# Fitting an antibody to an Asp23/Gls24 family protein

How can one binder suit a surface where charged side chains lie beside hydrophobic ones and exposed backbone? Burying a charge costs energy unless a partner replaces the lost water, while nonpolar groups need a close fit. This site on an Asp23/Gls24 family envelope stress response protein, from the Bacteroidota/Chlorobiota group, poses both problems.

Target: MAVLGSDISIDLHIVGDVELDTIRGIVQNNGRLRPELAKDLRRAIEDTTRDIIEDAGVTGCTLSVNLSLVEETVPGAPRQRVDARLDVEGDRSQLAAVDNALDTPKRARISDAAEACLDERLQERGLTDVVDCTVIVPPVQFR

Starting antibody Fv: VH: QVQLVQSGAEVKKPGASVKVSCETSGYNIEDYIMSWVRQAPGHGLEWMGWIYSEYNWINYAQKLQGRVTMTTDTSTSTAYMELRSLRSDDTAVYYCARSSEDSPAMAYWGQGTLVTVSS VL: DIQMTQSPSSVSASVGDRVTITCRASQGIRKKLAWFQHKPGKAPKLLIYAASNLQSGVPSRFSGSGSGTDFTLTISSLQPEDFATYYCQQYHGYTYTFGQGTRLEIK

Modelled complex:
């Protein structure tokens, strides 16, 4: 069995007049990722990935998404980052097919699903004008 | 201070290749998306592709797929765009552009490189 | 690819006028939109990112609005130096696209 994975980054960038602690409060409570957000992100990434894989005719792979909080300070542009480690476990022939299926348009569907989770939270809090969410789903690689 | 300084103008014949360089300073070239944009005379801006060296991830505009190669050399902090099998309609000013700190928007631009393709 | 359509293709206006340029995306792009000013012989200049955020060093007479598919750039009081071509550009997907441009002429 082998593992094919993508190290997904989910970034909330301050782009207006808002404090970093307000941004942190969207994704975390007391240093822990908010459970409802974690559940929604995990589901969005896993379900979208599974749909892509199954549409390509691949069955029997195990998907997992592990989320972690990352505080990253960039001079002049503080942000809140969440990393999502997407892993697909299967045999080599299954994973070769998965690699082929997860092309750039398909990974864009995964990023869009994750962005929707964050965008919903931003809209609920009236922050869409001062916070920008960027999700990057890099090409998958064997681990 | 972020700076992008491009190589000088070039004149090429149809069928040749051109490689434009973009020397960067003031940041680590691996950390930001570098896009290439061109403008042919009388036309609008056209995005050609980008490279994100941190992830070894490159996307090209569909119309240029197979003719363009984008690379970086981290030891010299220089990005390169090579366009092969040149045609007269590849005559354009070519720009490198780096993403901002706050978004993928292209905030920092090179001065432009004129490439003329003529027989 | 996401197509970006600008309107109008060109506009003539006087110093002091208010000018509005629109940009429509072929699908939803949230607020992942930038506006650029481009003058002959110079590199494009980023004016606005995230649909409404003014880039550092850009005069406050420039503003942007919109979300989803419909976006506007407004110049509240035209100055002689605003003669240029203006482009919208989406960065929602992994392939970026520009609008066709709007040429602003000052009378």

None of these antibodies has been made or assayed; structures and outcomes alike are computed. Numbering is sequential along each chain, not by an antibody scheme. Each mutant is built on, and compared with, the running best.

## 1. Heavy-chain p.Met106Ile

Met106, in CDR-H3, has no steady target contact. What happens to binding with isoleucine?

Prediction: It likely goes up, and the substitution is kept. Ile106 makes no steady contact either, but heavy-chain Pro104 now meets target Thr134, and light-chain Arg30 hydrogen-bonds to the target Asp112 backbone. The effect may be indirect, through loop shape.

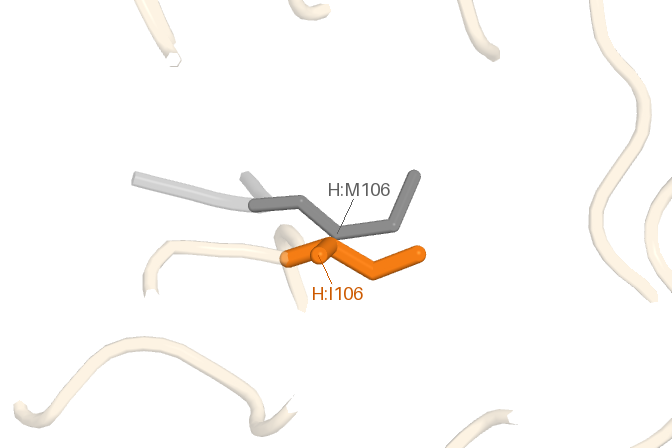
Heavy-chain p.Met106Ile, old side chain gray and new orange, with no target residue (blue in other close-ups) near enough to draw. Dashes in these pictures mark polar contacts in a single prediction; the text goes by what most predictions agree on, which may be fewer bonds.

## 2. Light-chain p.Lys31Arg

Lys31, in CDR-L1, touches target Thr128 and salt-bridges to Asp129. Is this mutant worth synthesizing for tighter binding?

Prediction: Yes, likely worth it; it becomes the running best. Arg31 keeps those contacts, lies against Asp129 and hydrogen-bonds to the Thr128 backbone, probably helped by its additional donors.

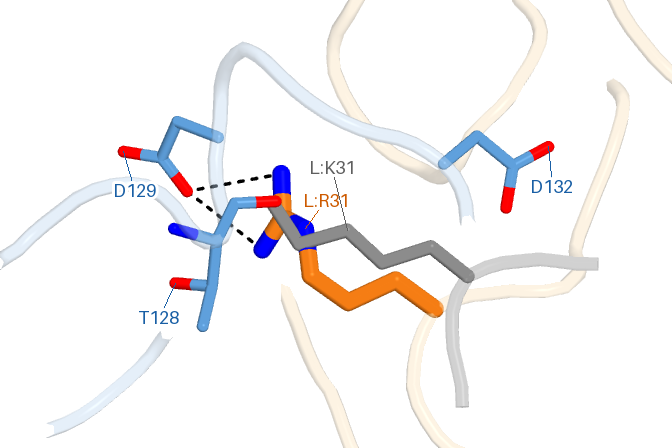
Light-chain p.Lys31Arg with target Thr128, Asp129 and Asp132.

## 3. Heavy-chain p.Pro104Phe

Pro104, in CDR-H3, rests on target Thr134. Is phenylalanine an upgrade over the running best?

Prediction: Yes, an upgrade, and it carries forward. Phe104 reaches both Thr134 and Ile136, suggesting that the larger ring covers this target strand better.

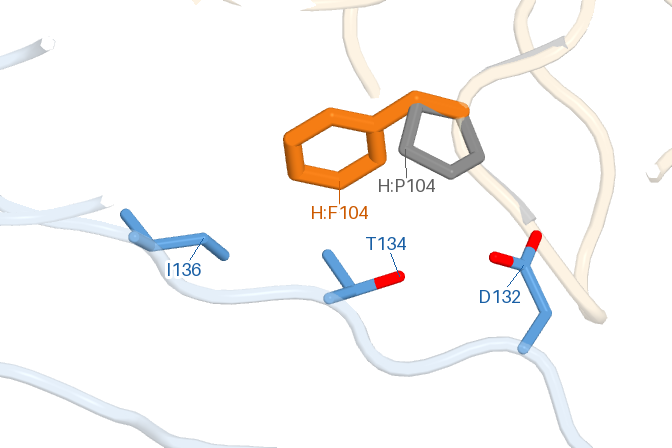
Heavy-chain p.Pro104Phe with target Asp132, Thr134 and Ile136.

## 4. Heavy-chain p.Ala105Ile + light-chain p.Tyr96Leu

Neither Ala105 (CDR-H3) nor Tyr96 (CDR-L3) steadily touches the target. Does this pair make the antibody stick better?

Prediction: Yes, binding improves, and both are kept. Ile105 grazes target Asp132, Leu96 makes no steady contact, and heavy-chain Glu101 gains a salt bridge to target Arg79. The loops may settle differently, but neither substitution can take sole credit.

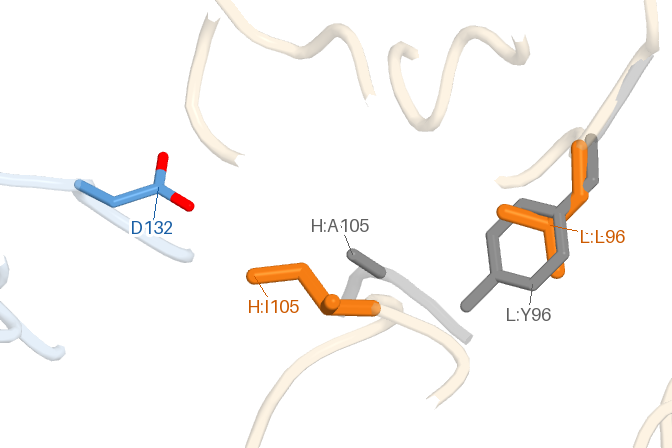
Heavy-chain p.Ala105Ile + light-chain p.Tyr96Leu with target Asp132.

## 5. Heavy-chain p.Tyr52Thr

Tyr52, in CDR-H2, lies against target Ile136. Is it true that threonine would leave binding unaffected?

Prediction: No, binding would drop sharply. Thr52 loses the contact, and heavy-chain Trp57 lets go of target Thr104. Threonine is probably too short to replace the ring.

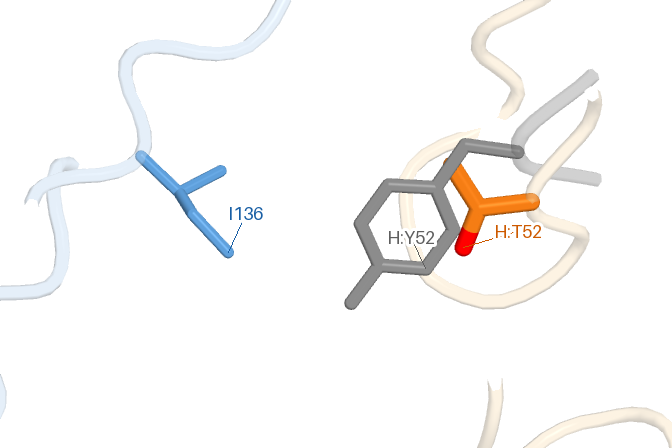
Heavy-chain p.Tyr52Thr with target Ile136.

## 6. Heavy-chain p.Phe104Pro + p.Ile105Ala

Phe104 covers target Thr134, while Ile105 brushes Asp132. What happens to binding when both revert?

Prediction: It likely goes down. Pro104 only skims target Thr134 and Ile136, Ala105 has no steady contact, and heavy-chain Tyr52 leaves Ile136. Bulk here seems useful, consistent with mutant 3.

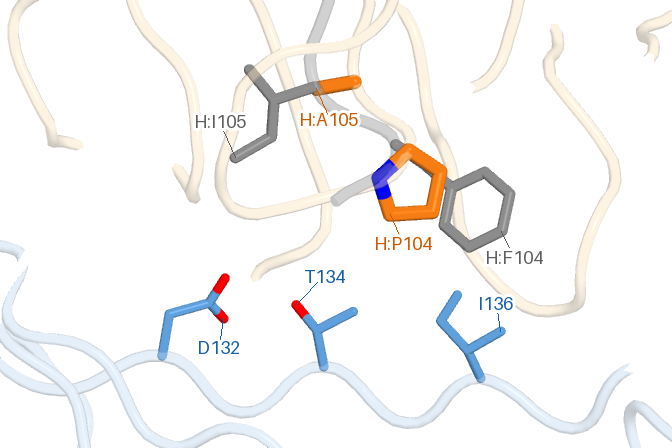
Heavy-chain p.Phe104Pro + p.Ile105Ala with target Asp132, Thr134 and Ile136.

## 7. Heavy-chain p.Trp57Phe + light-chain p.Arg30Asn

Trp57 (CDR-H2) hydrogen-bonds to target Thr104 and covers Arg107 and Val137 through Pro139. Arg30 (CDR-L1) salt-bridges to target Asp112, Glu115 and Asp119. Is this mutant worth making for tighter binding?

Prediction: No, it probably binds far worse. Phe57 retains much of the packing but lacks the hydrogen bond, and Asn30 forms no salt bridges. Either loss could be responsible.

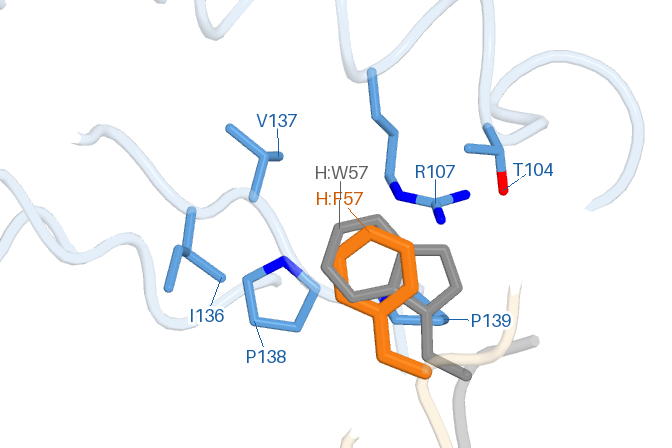
Heavy-chain p.Trp57Phe with target Thr104, Arg107 and Ile136 through Pro139.

## 8. Heavy-chain p.Asp102Asn

Asp102, in CDR-H3, pairs with target Arg79 and Arg81, bonds through its backbone to His13, and sits near the like-charged Asp11. Is asparagine an upgrade?

Prediction: No, a sideways move, so Asp102 stays. Asn102 hydrogen-bonds to target His13 and Asp132. These bonds and reduced repulsion may offset the lost salt bridges.

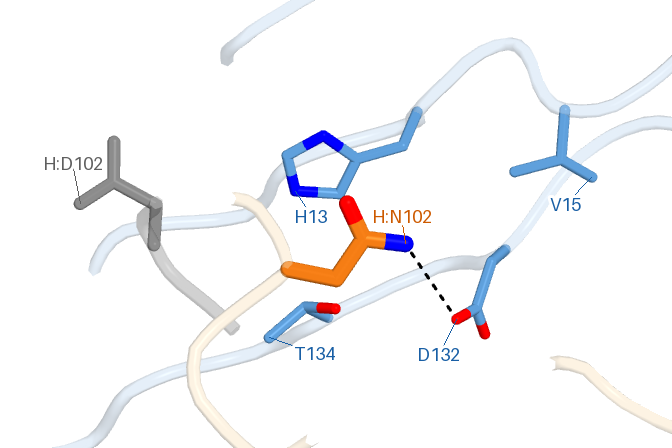
Heavy-chain p.Asp102Asn, the old binder overlaid on the new pose, with target His13, Val15, Asp132 and Thr134.

## 9. Heavy-chain p.Glu101Pro

Glu101, in CDR-H3, touches target Val74 and pairs with Arg79, but lies near Glu72. Does proline make the antibody stick better?

Prediction: No, binding stays roughly where it was, and Glu101 remains. Pro101 just brushes target His13. Glutamate's attraction and repulsion may nearly cancel.

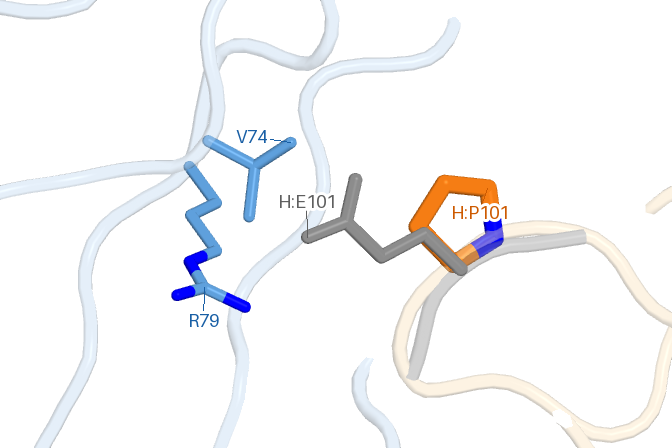
Heavy-chain p.Glu101Pro with target Val74 and Arg79.

## 10. Heavy-chain p.Tyr52Ser

The Tyr52 ring meets target Ile136. Would serine leave binding unaffected?

Prediction: No, binding would drop. Ser52 has no steady contact. As with threonine, a small hydroxyl side chain seems unable to span the gap.

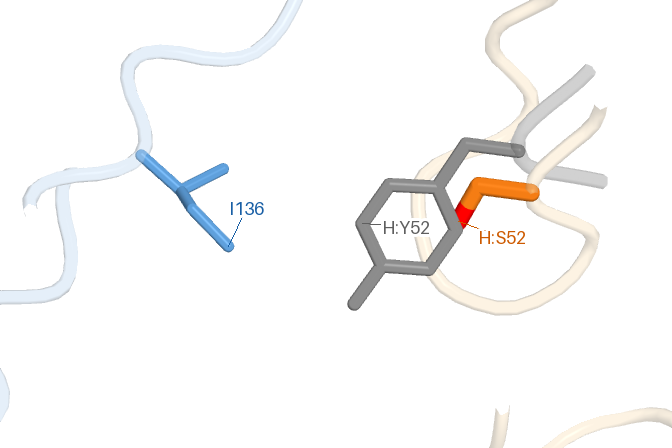
Heavy-chain p.Tyr52Ser with target Ile136.

## 11. Light-chain p.Arg30Tyr + p.Tyr94His

Arg30 engages the target's acidic helix. Tyr94, in CDR-L3, lies against target Thr104, Ala108 and Ser111, hydrogen-bonding to Ser111 and the Val135 and Val137 backbone. What happens to binding in this mutant?

Prediction: It likely falls steeply. The model cannot place this mutant reliably, so no new contacts explain the result or divide the blame.

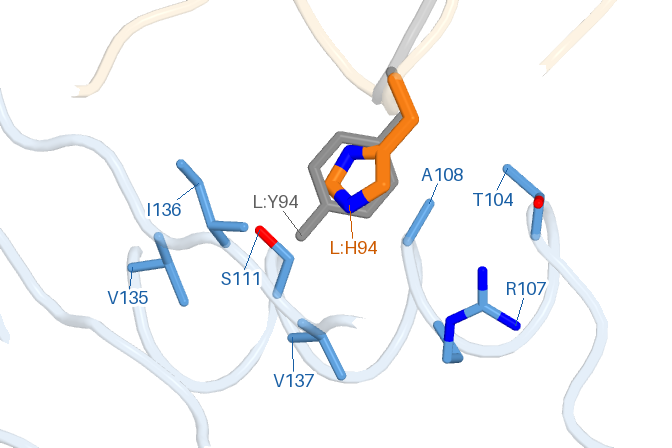
Light-chain p.Tyr94His with target Thr104, Arg107, Ala108, Ser111 and Val135 through Val137.

## 12. Heavy-chain p.Asp102Phe + light-chain p.Lys32His

Asp102 pairs with target Arg79 and Arg81. Lys32, in CDR-L1, bridges target Glu115 and Asp132 and bonds to the Cys133 backbone. Is this mutant worth synthesizing?

Prediction: No, it probably binds worse. Phe102 rests against target His13, Ala77 and Arg79, while His32 hydrogen-bonds to Glu115 and Cys133. Both positions lose their salt bridges, a plausible cause.

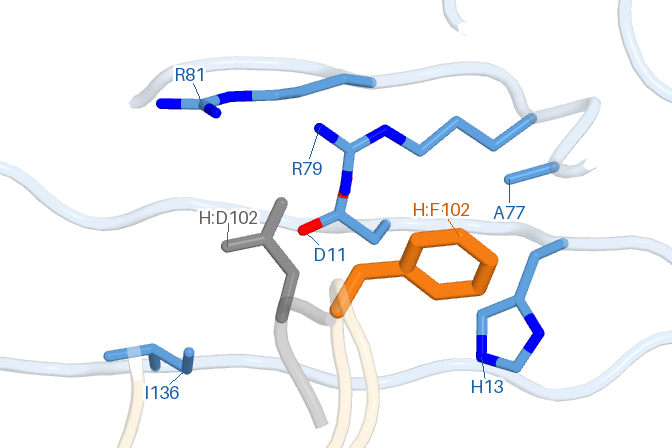
Heavy-chain p.Asp102Phe with target Asp11, His13, Ala77, Arg79, Arg81 and Ile136.

## 13. Light-chain p.Ser52Gly

Ser52, in CDR-L2, only grazes target Asp129. Is glycine an upgrade over the running best?

Prediction: No, a sideways move, and it is not kept. Gly52 has no steady contact, but there is apparently little to lose.

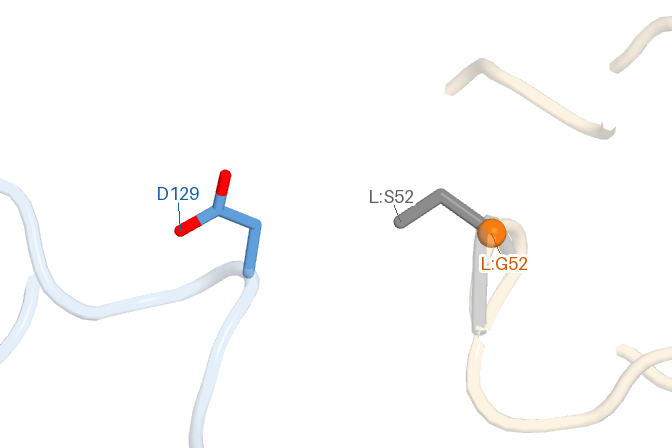
Light-chain p.Ser52Gly with target Asp129.

## 14. Light-chain p.Asn53Gln

Asn53, in CDR-L2, touches target Val15 and hydrogen-bonds to its backbone. Does glutamine improve the grip?

Prediction: No, binding holds roughly level, so Asn53 stays. Gln53 still touches Val15 but bonds to the target Asp129 backbone instead, probably an even trade.

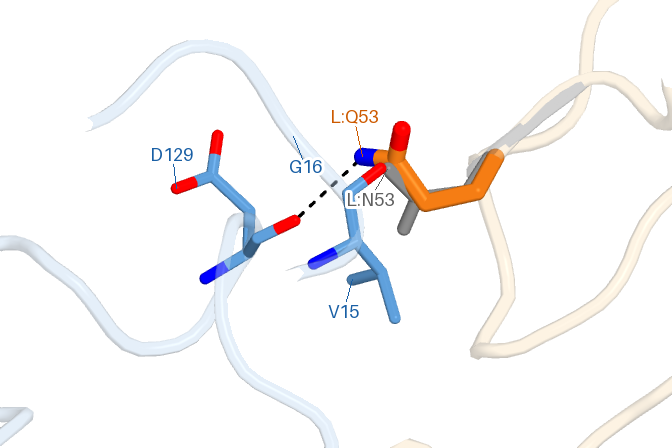
Light-chain p.Asn53Gln with target Val15, Gly16 and Asp129.

## 15. Heavy-chain p.Tyr55Asn + p.Ser103Gln

Tyr55 (CDR-H2) sits on target Pro138, and Ser103 (CDR-H3) skims target His13 and Thr134. Is it true that binding would be unaffected?

Prediction: No, it would drop. Asn55 still meets Pro138 and Gln103 reaches target Ile136, but heavy-chain Trp57 loses packing against target Thr104, Arg107 and Val137. That disturbance, from either substitution, may be the cost.

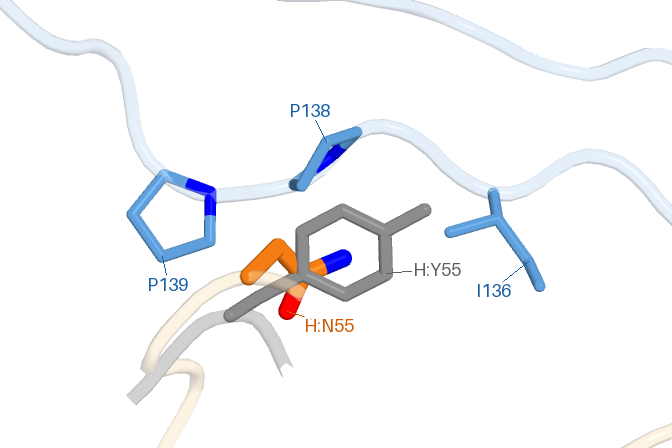
Heavy-chain p.Tyr55Asn with target Ile136, Pro138 and Pro139.

## 16. Heavy-chain p.Glu101Met

Glu101 contacts target Val74 and Arg79, close to Glu72. What happens to binding with methionine?

Prediction: It likely stays put, and the running best is unchanged. Met101 keeps only the Val74 contact. As with proline, the charge appears dispensable.

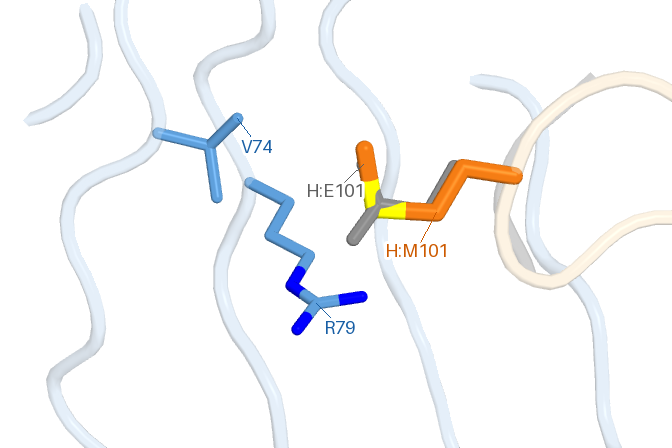
Heavy-chain p.Glu101Met with target Val74 and Arg79.

## 17. Light-chain p.Lys32His

Lys32 links target Glu115, Asp132 and the Cys133 backbone. Is this single mutant worth making for tighter binding?

Prediction: No, it probably binds far worse. His32 hydrogen-bonds to Glu115 and Cys133 but forms no salt bridges, presumably because it is shorter and mostly neutral. This substitution alone could account for the decline in mutant 12.

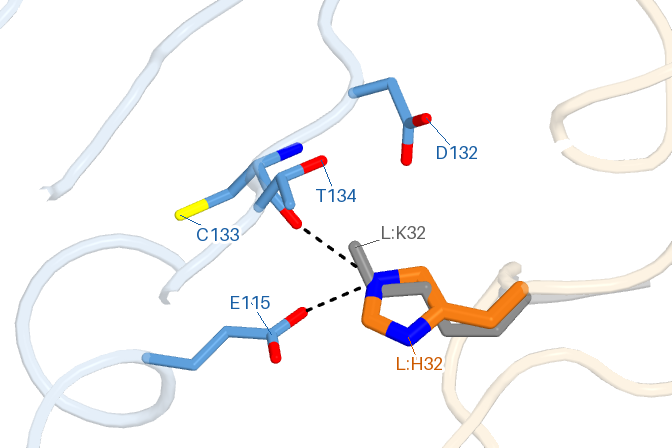
Light-chain p.Lys32His with target Glu115, Asp132, Cys133 and Thr134.

## What this target wants

The overall best is mutant 4, carrying heavy-chain p.Pro104Phe + p.Ala105Ile + p.Met106Ile and light-chain p.Lys31Arg + p.Tyr96Leu. It is predicted to bind far better than the starting antibody, with a confidently modelled interface.

Final antibody Fv: VH: QVQLVQSGAEVKKPGASVKVSCETSGYNIEDYIMSWVRQAPGHGLEWMGWIYSEYNWINYAQKLQGRVTMTTDTSTSTAYMELRSLRSDDTAVYYCARSSEDSFIIAYWGQGTLVTVSS VL: DIQMTQSPSSVSASVGDRVTITCRASQGIRRKLAWFQHKPGKAPKLLIYAASNLQSGVPSRFSGSGSGTDFTLTISSLQPEDFATYYCQQYHGYTLTFGQGTRLEIK

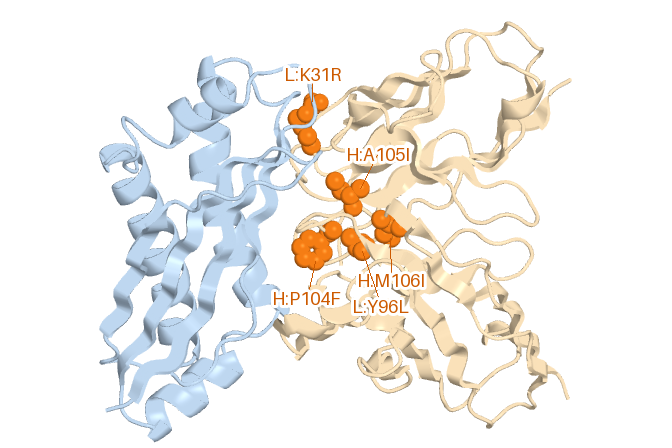
The final complex, target pale blue and binder pale orange, with side chains that differ from the start as orange spheres.

The predictions favor long, positive side chains in CDR-L1: light-chain Arg30 at the target's acidic helix, Arg31 beside target Thr128 and Asp129, and Lys32 between target Glu115 and Asp132. The case for Arg30 rests on its contacts and on double mutants.

They also favor aromatic rings along target Thr134 through Pro139. Single substitutions support heavy-chain Tyr52 and Phe104, while heavy-chain Tyr55 and Trp57 and light-chain Tyr94 are supported only by contacts and paired changes. Heavy-chain Ile106 seems to help indirectly.

Heavy-chain position 101 and light-chain positions 52 and 53 tolerate the substitutions tried, as does heavy-chain 102 with asparagine, all without predicted gain. Above all, the predictions argue against shrinking the interface rings or removing positive charge from CDR-L1.